# Side-chain replacements in a minibinder against a Chitinophaga protease

The starting design is a 75-residue helical minibinder that rests its second and third helices on a mostly loop-built surface of a Chitinophaga protease.

Starting design: SLERFIREMRRHQRRIYRFVRRYGLSLEELYRRMRKLAVEFYWRLREEGYSNEEIARVHREADKVAGGYVRELER

Target: MKKQMLAVIACLAAGIMMSSCSKNDRQEAPPQPVTNEVLAQIKALGFSTDNVLKTTEGYIVEGDILLTAAQLKEKMSITALRVGQVEQYRSGNLVTGLPRTITVKIVGLGPAFVAGVDTAIRRYNSLGLRIRFSRIASGTAGITVEGYNQAPVNGQVSYAYSGFPTAGNPYSSIKLNTNTAAFGYNPNVLYAGSIIQHEMGHCLGMHHTDYMDRSFSCGGSPVREDITPIWIPGTPTGPDPNSWMLACSNGGNRPFNSNDIIALRNLYAR

Co-folded model of the target and the binder:
Amino acid sequence: MKKQMLAVIACLAAGIMMSSCSKNDRQEAPPQPVTNEVLAQIKALGFSTDNVLKTTEGYIVEGDILLTAAQLKEKMSITALRVGQVEQYRSGNLVTGLPRTITVKIVGLGPAFVAGVDTAIRRYNSLGLRIRFSRIASGTAGITVEGYNQAPVNGQVSYAYSGFPTAGNPYSSIKLNTNTAAFGYNPNVLYAGSIIQHEMGHCLGMHHTDYMDRSFSCGGSPVREDITPIWIPGTPTGPDPNSWMLACSNGGNRPFNSNDIIALRNLYAR
Amino acid sequence: SLERFIREMRRHQRRIYRFVRRYGLSLEELYRRMRKLAVEFYWRLREEGYSNEEIARVHREADKVAGGYVRELER
């Protein structure tokens, strides 16, 4: 039986510097290094320790996954419950309480992002899952989608981030970068929708499918990963070049492919 | 060639299945070993300069065989 994640506050990633005003990057005072203890915690949860970015909210891993300080403090446990209890008891990594409607609220985003959210919702709702998404205009939502404004850092553009489920609930936040370097002045609805679709996958507990080497989708120099992510039975063992959960996008429209649908139905249609 | 990699990967998958079955190991242990093998072959193919599509093809062909072993172990 495994425990849910909670985060630990530590350090900003290399090269990210102090915050200054409302349009600022998420940089802060001189970055503190991410300690070896935090890196070990991140690795134990099945995430890459390459280029971990410390923020005031926690640690961004793999480019777009926020692990909060509370999530890092949680420990996996032991054992030994009854035979067969381990498989669907990765509570804290998956959404439970099915069938379930997850409400989605959008805050302060323009029409193209709203249409992008609705595109992602339609794609998930078309799969026959025991989870459905439904927009709400106000009140407390299961997931809030809102903007942040971050200019490129060391030539790298941030597009979005989210987190993983806790206590059987989806991660409650998707942040979309409203800086024009990310989606431009007139965001493409299908591209934005595909990025949001990807972040909703993290909110449901999906890992990046190229976890062994994010350069598979992101380009650049390969980085061997020595991690053991939580595997979803019945999904491919190697990276799928067209998966919606590749670490980097294709720059365009990426609806679910057949492997994506198999994975989602394995987890959420039973 | 890619065919050589496919054959080699399938040979290792058969050995993993036989080991898991012989010692009565769990389905999760079969999956863990199959995933480790897939990562090892990912790096061998990438180091030899194969494209993303070629690497994915080797894994798809291997997953067909691994799926059969999963079904047999579930019985």
């Amino acid at each position: 039986m495994k425990k849910q994640m909670l985060a630990v506050i530590a350090c900003l990633a290399a090269g990210i510097m102090m915050s200054s005003c409302s349009k600022n990057d998420r940089q802060e005072a001189p970055p503190q290094p991410v300690t070896n203890e935090v890196l070990a915690q991140i690795k134990a949860l099945g995430f890459s320790t390459d280029n971990v970015l410390k923020t005031t909210e926690g640690y961004i891993v793999e480019g777009d996954i926020l692990l909060t300080a509370a999530q890092l403090k949680e420990k996996m446990s032991i054992t030994a419950l009854r035979v067969g209890q381990v498989e669907q008891y990765r509570s804290g990594n998956l959404v439970t309480g099915l069938p379930r409607t997850i409400t989605v609220k959008i805050v302060g985003l323009g029409p193209a992002f709203v249409a992008g959210v609705d595109t992602a919702i339609r794609r998930y709702n078309s799969l026959g899952l025991r989870i459905r998404f439904s927009r709400i205009a106000s009140g407390t939502a299961g997931i809030t989608v809102e903007g942040y404004n971050q200019a490129p850092v060391n030539g790298q553009v941030s597009y979005a981030y989210s987190g993983f489920p806790t206590a059987g609930n989806p991660y409650s936040s998707i942040k979309l970068n409203t800086n024009t370097a990310a989606f431009g002045y007139n965001p493409n609805v299908l591209y934005a929708g595909s990025i949001i679709q990807h972040e909703m996958g993290h909110c449901l507990g999906m890992h990046h499918t190229d976890y062994m080497d994010r350069s598979f989708s992101c380009g650049g120099s390969p980085v061997r990963e020595d991690i053991t992510p939580i595997w979803i039975p019945g999904t491919p063992t190697g990276p799928d070049p067209n998966s919606w959960m590749l670490a980097c996008s294709n720059g365009g429209n990426r609806p679910f492919n057949s492997n994506d649908i198999i994975a989602l139905r394995n987890l959420y249609a039973r | 060639s890619l065919e050589r990699f496919i054959r080699e990967m399938r040979r290792h998958q058969r050995r993993i299945y036989r080991f898991v079955r012989r010692y009565g190991l769990s389905l999760e242990e079969l999956y863990r070993r199959m995933r480790k093998l897939a990562v090892e072959f990912y790096w061998r193919l990438r180091e030899e300069g194969y494209s993303n599509e070629e690497i994915a093809r080797v894994h798809r062909e291997a997953d067909k065989v691994a799926g059969g072993y999963v079904r047999e172990l579930e019985r």

Target residues named here are all numbered above 200; lower numbers belong to the binder. Helix 2 runs from target W231 past M212 and D213 to R224, while helix 3 meets F216, T237, G238 and P241. All structures and binding changes are computed predictions, not measurements. Each mutant is compared with the baseline, the best design so far.

## Y to K at position 42, R to G at position 46

On helix 2, Y42 lies against target M212, D213, F216 and P239 and hydrogen-bonds to D213. R46 forms a salt bridge with D213 and a hydrogen bond with S215. The replacements are predicted to strongly disfavor complex formation. The mutant has no reliable placement, perhaps because both partners of D213 change together.

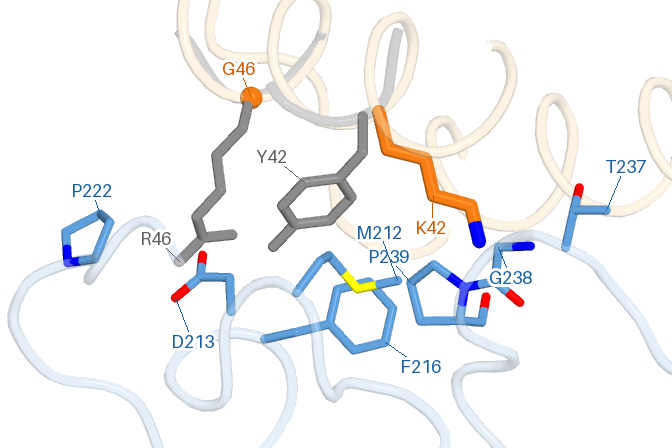
Y to K at position 42 and R to G at position 46, overlaid on the earlier pose near M212, D213 and F216, with old side chains gray, new ones orange and target residues blue. Dashes in these pictures mark polar contacts in a single prediction; the text follows the consensus of the predictions, so the two can differ.

## Y to H at position 31, R to N at position 46, D to G at position 63

Y31 contacts target W231 and P233, R46 pairs with D213, and D63 on helix 3 hydrogen-bonds to T237. The mutant loses much of its predicted affinity. Its position is uncertain, and with separate patches altered, no single replacement can be blamed.

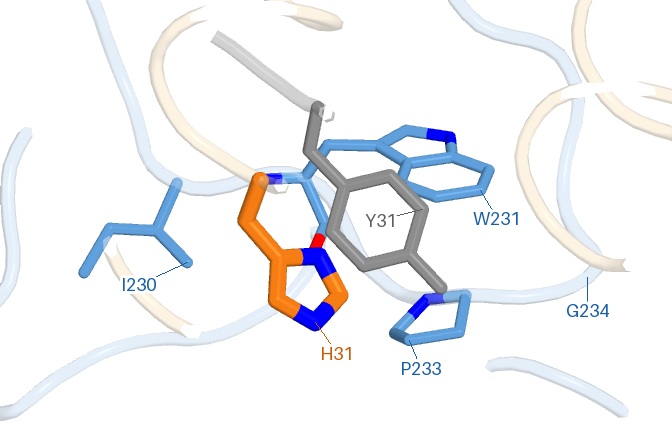
Y to H at position 31, near target I230, W231 and P233.

## A to G at position 38, W to F at position 43

On helix 2, A38 touches target T237, and W43 covers D213, P222, V223 and R224. The mutant is predicted to bind far more avidly than the baseline, and both replacements carry forward.

G38 only grazes T237, while F43 meets M212, D213 and R224. E28 and Y31 gain contact with target I230, and A66 with W231, although E47 loses its salt bridge to R224. The smaller side chains may let the helices settle more closely, but their contributions are not separated.

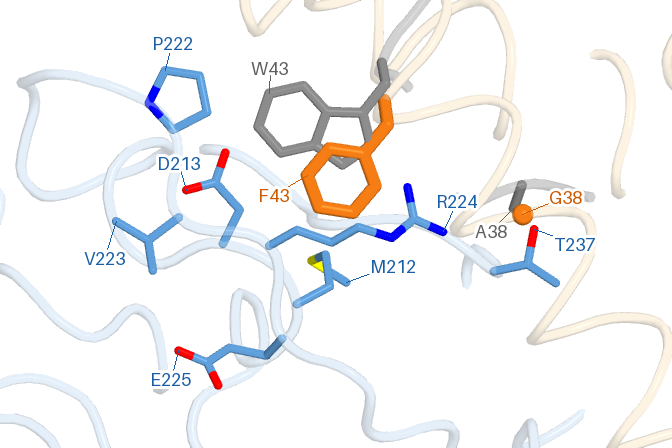
W to F at position 43 and A to G at position 38, with target M212, D213, R224 and T237.

## R to K at position 46, K to P at position 64

R46 engages target D213, S215 and now P222; K64 has no persistent target contact. The modelled effect is a sharp reduction in binding. K46 retains only P222, and E28 and Y31 leave I230, though R35 gains a hydrogen bond to the P229 backbone. Lysine may lack the reach and bonding geometry of arginine, and proline may also distort helix 3.

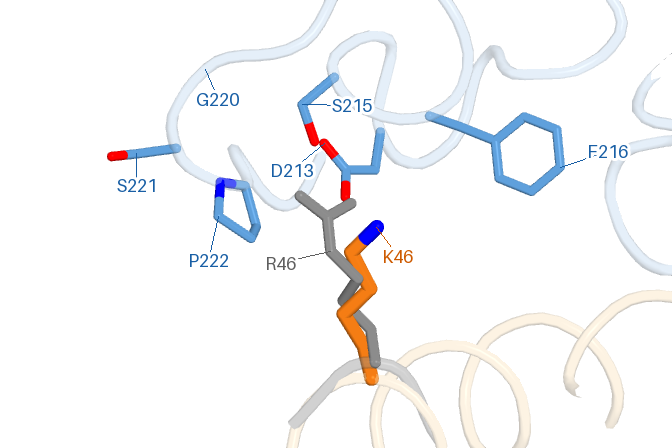
R to K at position 46, beside target D213, S215 and P222.

## F to P at position 43, A to L at position 66

F43 rests on target M212, D213 and R224, and A66 on W231. In short, much worse binding is predicted. No dependable bound structure emerges. Proline removes the ring and probably disrupts helix 2, while leucine may crowd W231.

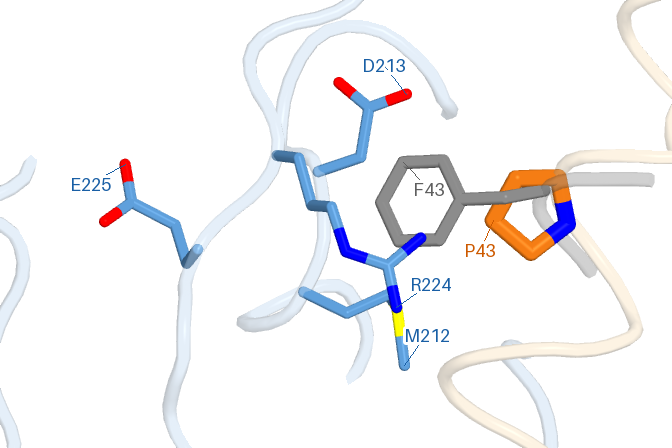
F to P at position 43, overlaid on the earlier pose near target M212, D213 and R224.

## M to I at position 34, G to L at position 67

M34 on helix 2 contacts target W231, which G67 on helix 3 only brushes. Relative to the baseline, the pair is predicted to favor complex formation, and both carry forward.

I34 keeps W231 and L67 reaches P233 and G234, while E28 loses I230. Leucine plausibly adds nonpolar contact and steadies the helix, though isoleucine may contribute too.

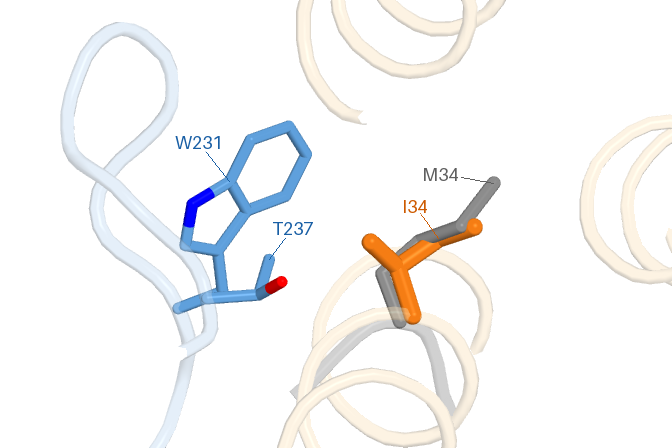
M to I at position 34, with target W231 and T237.

## Y to F at position 42, E to M at position 53

Y42 hydrogen-bonds to target D213 amid its ring contacts, and E53 on helix 3 touches P241. The mutant loses predicted affinity. F42 keeps the ring contacts and M53 keeps P241, but the hydrogen bond disappears and R46 leaves P222. The missing hydroxyl is a plausible cause.

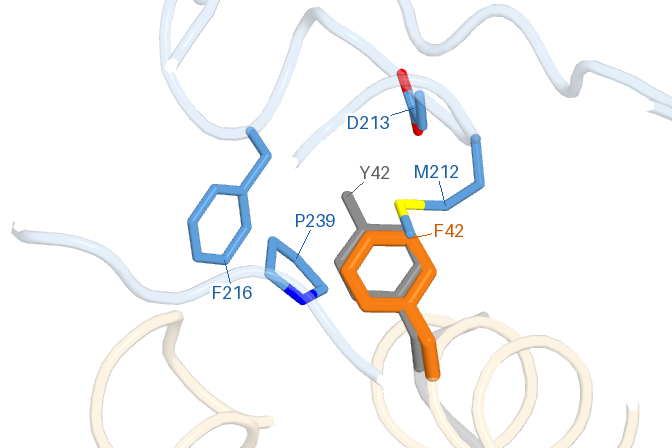
Y to F at position 42, among target M212, D213, F216 and P239.

## R to K at position 32, K to Y at position 36, F to Y at position 43

R32 and K36 on helix 2 skim target T228, and F43 lies on M212, D213 and R224. This mutant is predicted to bind less avidly than the baseline. Y43 hydrogen-bonds to the M212 backbone and stays on D213 and R224, but K32 and Y36 make no lasting contact, and R46 leaves P222. The new bond may not repay the cost of shielding a hydroxyl from water.

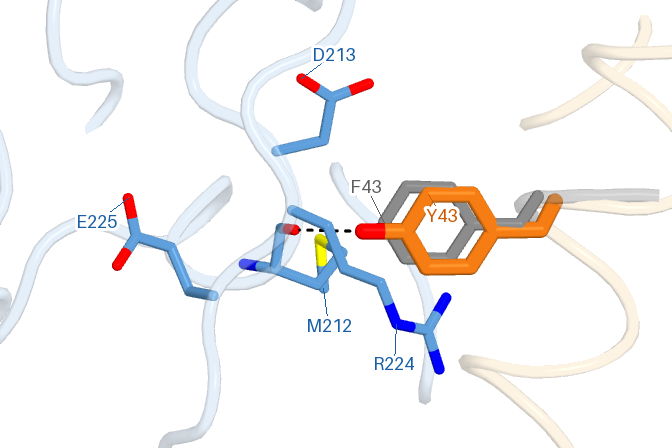
F to Y at position 43, beside target M212, D213 and R224.

## F to K at position 43, E to R at position 53

F43 sits between target M212 and R224, and E53 adjoins P241. The computed effect is to reduce binding greatly. The mutant cannot be placed with confidence. Lysine may suit this site poorly because it gives up the ring and brings positive charge near R224.

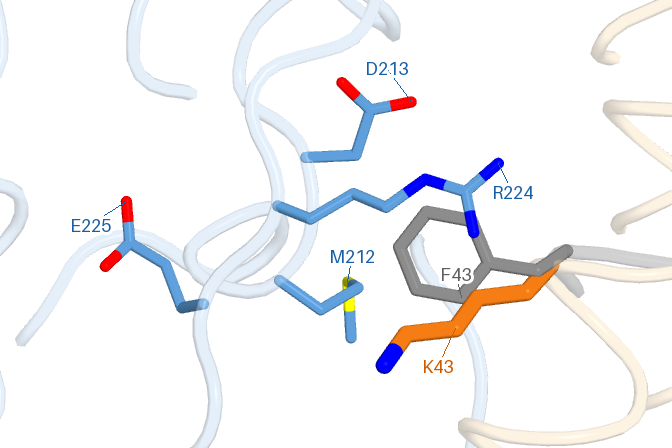
F to K at position 43, near target M212, D213 and R224.

## R to L at position 35, A to R at position 66

R35 on helix 2 contacts target Y211 and W231, and A66 also meets W231. The expected result is much worse binding. Both new residues touch W231 and T237, and R66 hydrogen-bonds to the T235 backbone. However, I34 loses W231, D63 its packing against T237, and L67 its contact with P233, suggesting that the bulky arginine displaces its neighbors.

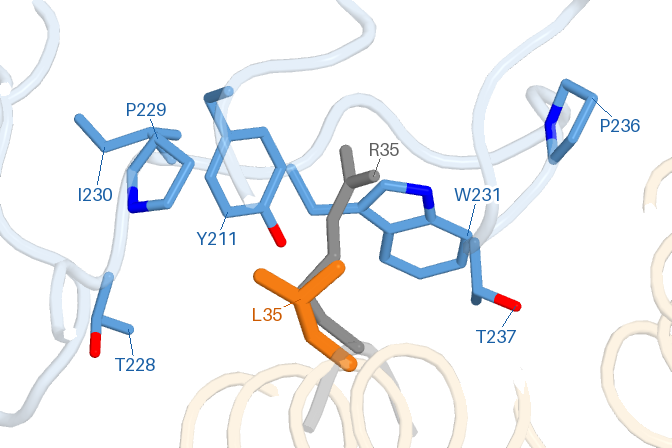
R to L at position 35, with target Y211, W231 and T237.

## R to A at position 35, E to D at position 40, Y to K at position 42

Along helix 2, R35 meets target Y211 and W231, E40 forms a salt bridge with R224, and Y42 engages D213 and its neighbors. The combination strongly disfavors the modelled complex. No clear binding arrangement is found, as with the earlier lysine at 42, although the shorter side chains at 35 and 40 could also matter.

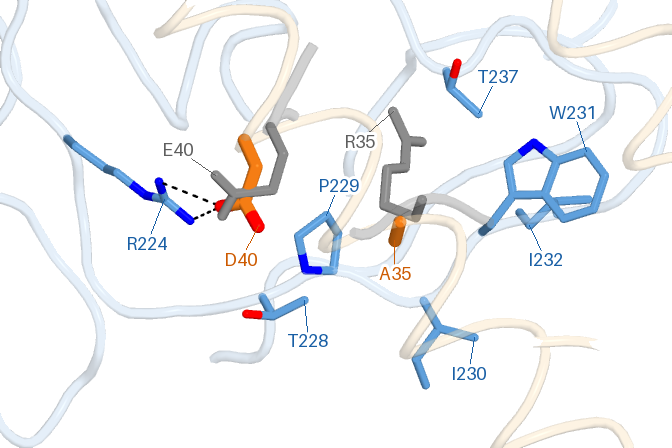
R to A at position 35 and E to D at position 40, near target R224 and W231.

## Y to E at position 31, F to W at position 43, L to R at position 67

Y31 covers target I230, W231 and P233; F43 contacts M212, D213 and R224; L67 meets P233 and G234. The mutant suffers a large loss of predicted affinity. E31 gives up I230, W43 trades M212 for P222 and V223, and R67 scarcely reaches G234. R35 gains T237, but R46 loses P222 and V70 loses P233. Charged side chains probably suit the nonpolar patch around P233 poorly.

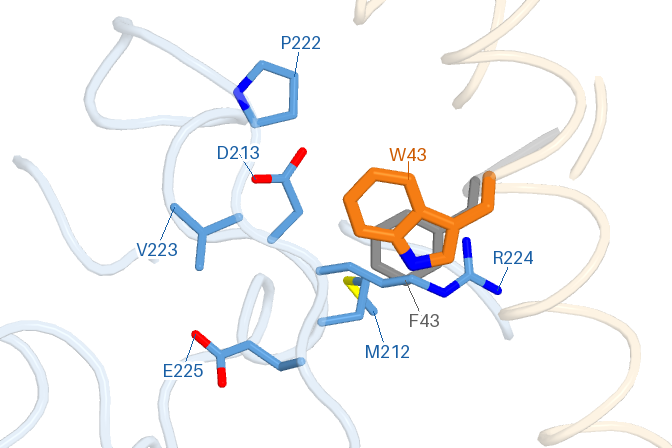
F to W at position 43, with target M212, P222, V223 and R224.

## H to E at position 12, Y to L at position 31, F to I at position 41

H12 on helix 1 and F41 on helix 2 have no regular target contact, whereas Y31 spans I230, W231 and P233. The mutant is predicted to bind more avidly than the baseline, and all three replacements carry forward.

L31 keeps those partners, E28 regains I230, and E12 and I41 remain off the interface. Leucine may fit this nonpolar patch more compactly, but the contacts do not settle which replacement helps.

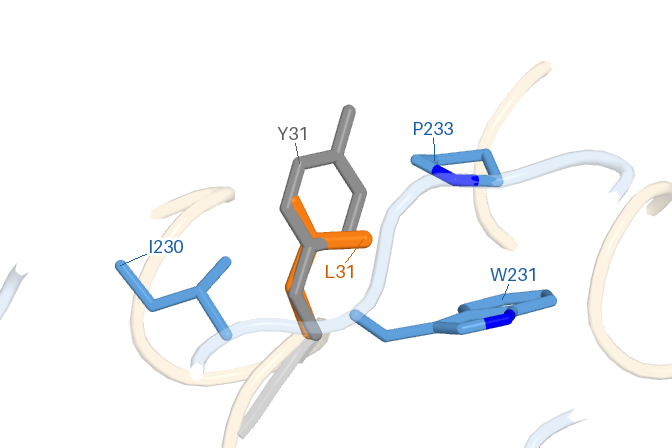
Y to L at position 31, against target I230, W231 and P233.

## L to Q at position 31, R to W at position 35, A to V at position 66

L31 touches target I230, W231 and P233, while R35 and A66 both touch W231. The predicted effect is a steep reduction in binding. W35 hydrogen-bonds to Y211 and spreads over T228, P229, W231 and T237, and V66 keeps W231. Yet Q31 loses I230, D63 loses P236 and V70 loses W231. Added bulk may push helix 3 aside, and glutamine is probably too polar here.

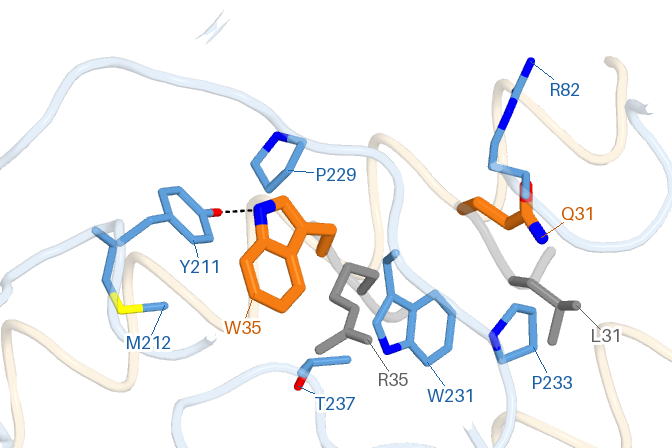
R to W at position 35 and L to Q at position 31, with target Y211, W231 and P233.

## The final design and what the predictions favor

The best design carries E12, L31, I34, G38, I41, F43 and L67. It has a confidently modelled interface and is predicted to bind far better than the start.

Final design: SLERFIREMRREQRRIYRFVRRYGLSLEELLRRIRKLGVEIYFRLREEGYSNEEIARVHREADKVALGYVRELER

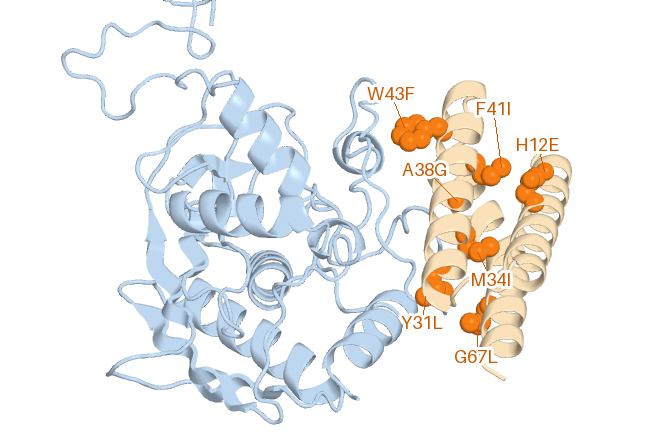
The final complex, with the target pale blue, the binder pale orange and changed side chains as orange spheres.

Around target D213, the predictions favor tyrosine at binder position 42 for its ring and hydroxyl, arginine at 46 to bridge D213 and S215, and phenylalanine at 43 against M212. Around target I230, W231 and P233, they favor nonpolar side chains at 31, 34 and 67, with R35 retained, alanine at 66 and glycine at nearby 38. Polar links from E40 to R224, N52 to the F216 backbone and D63 to T237 complete the modelled interface.

The predictions argue against polar or charged replacements at 31 and 67, lysine at 42, 43 or 46, added bulk at 66, and proline within the binding helices. Every mutant combines replacements, so these preferences are inferences, best supported where several mutants agree.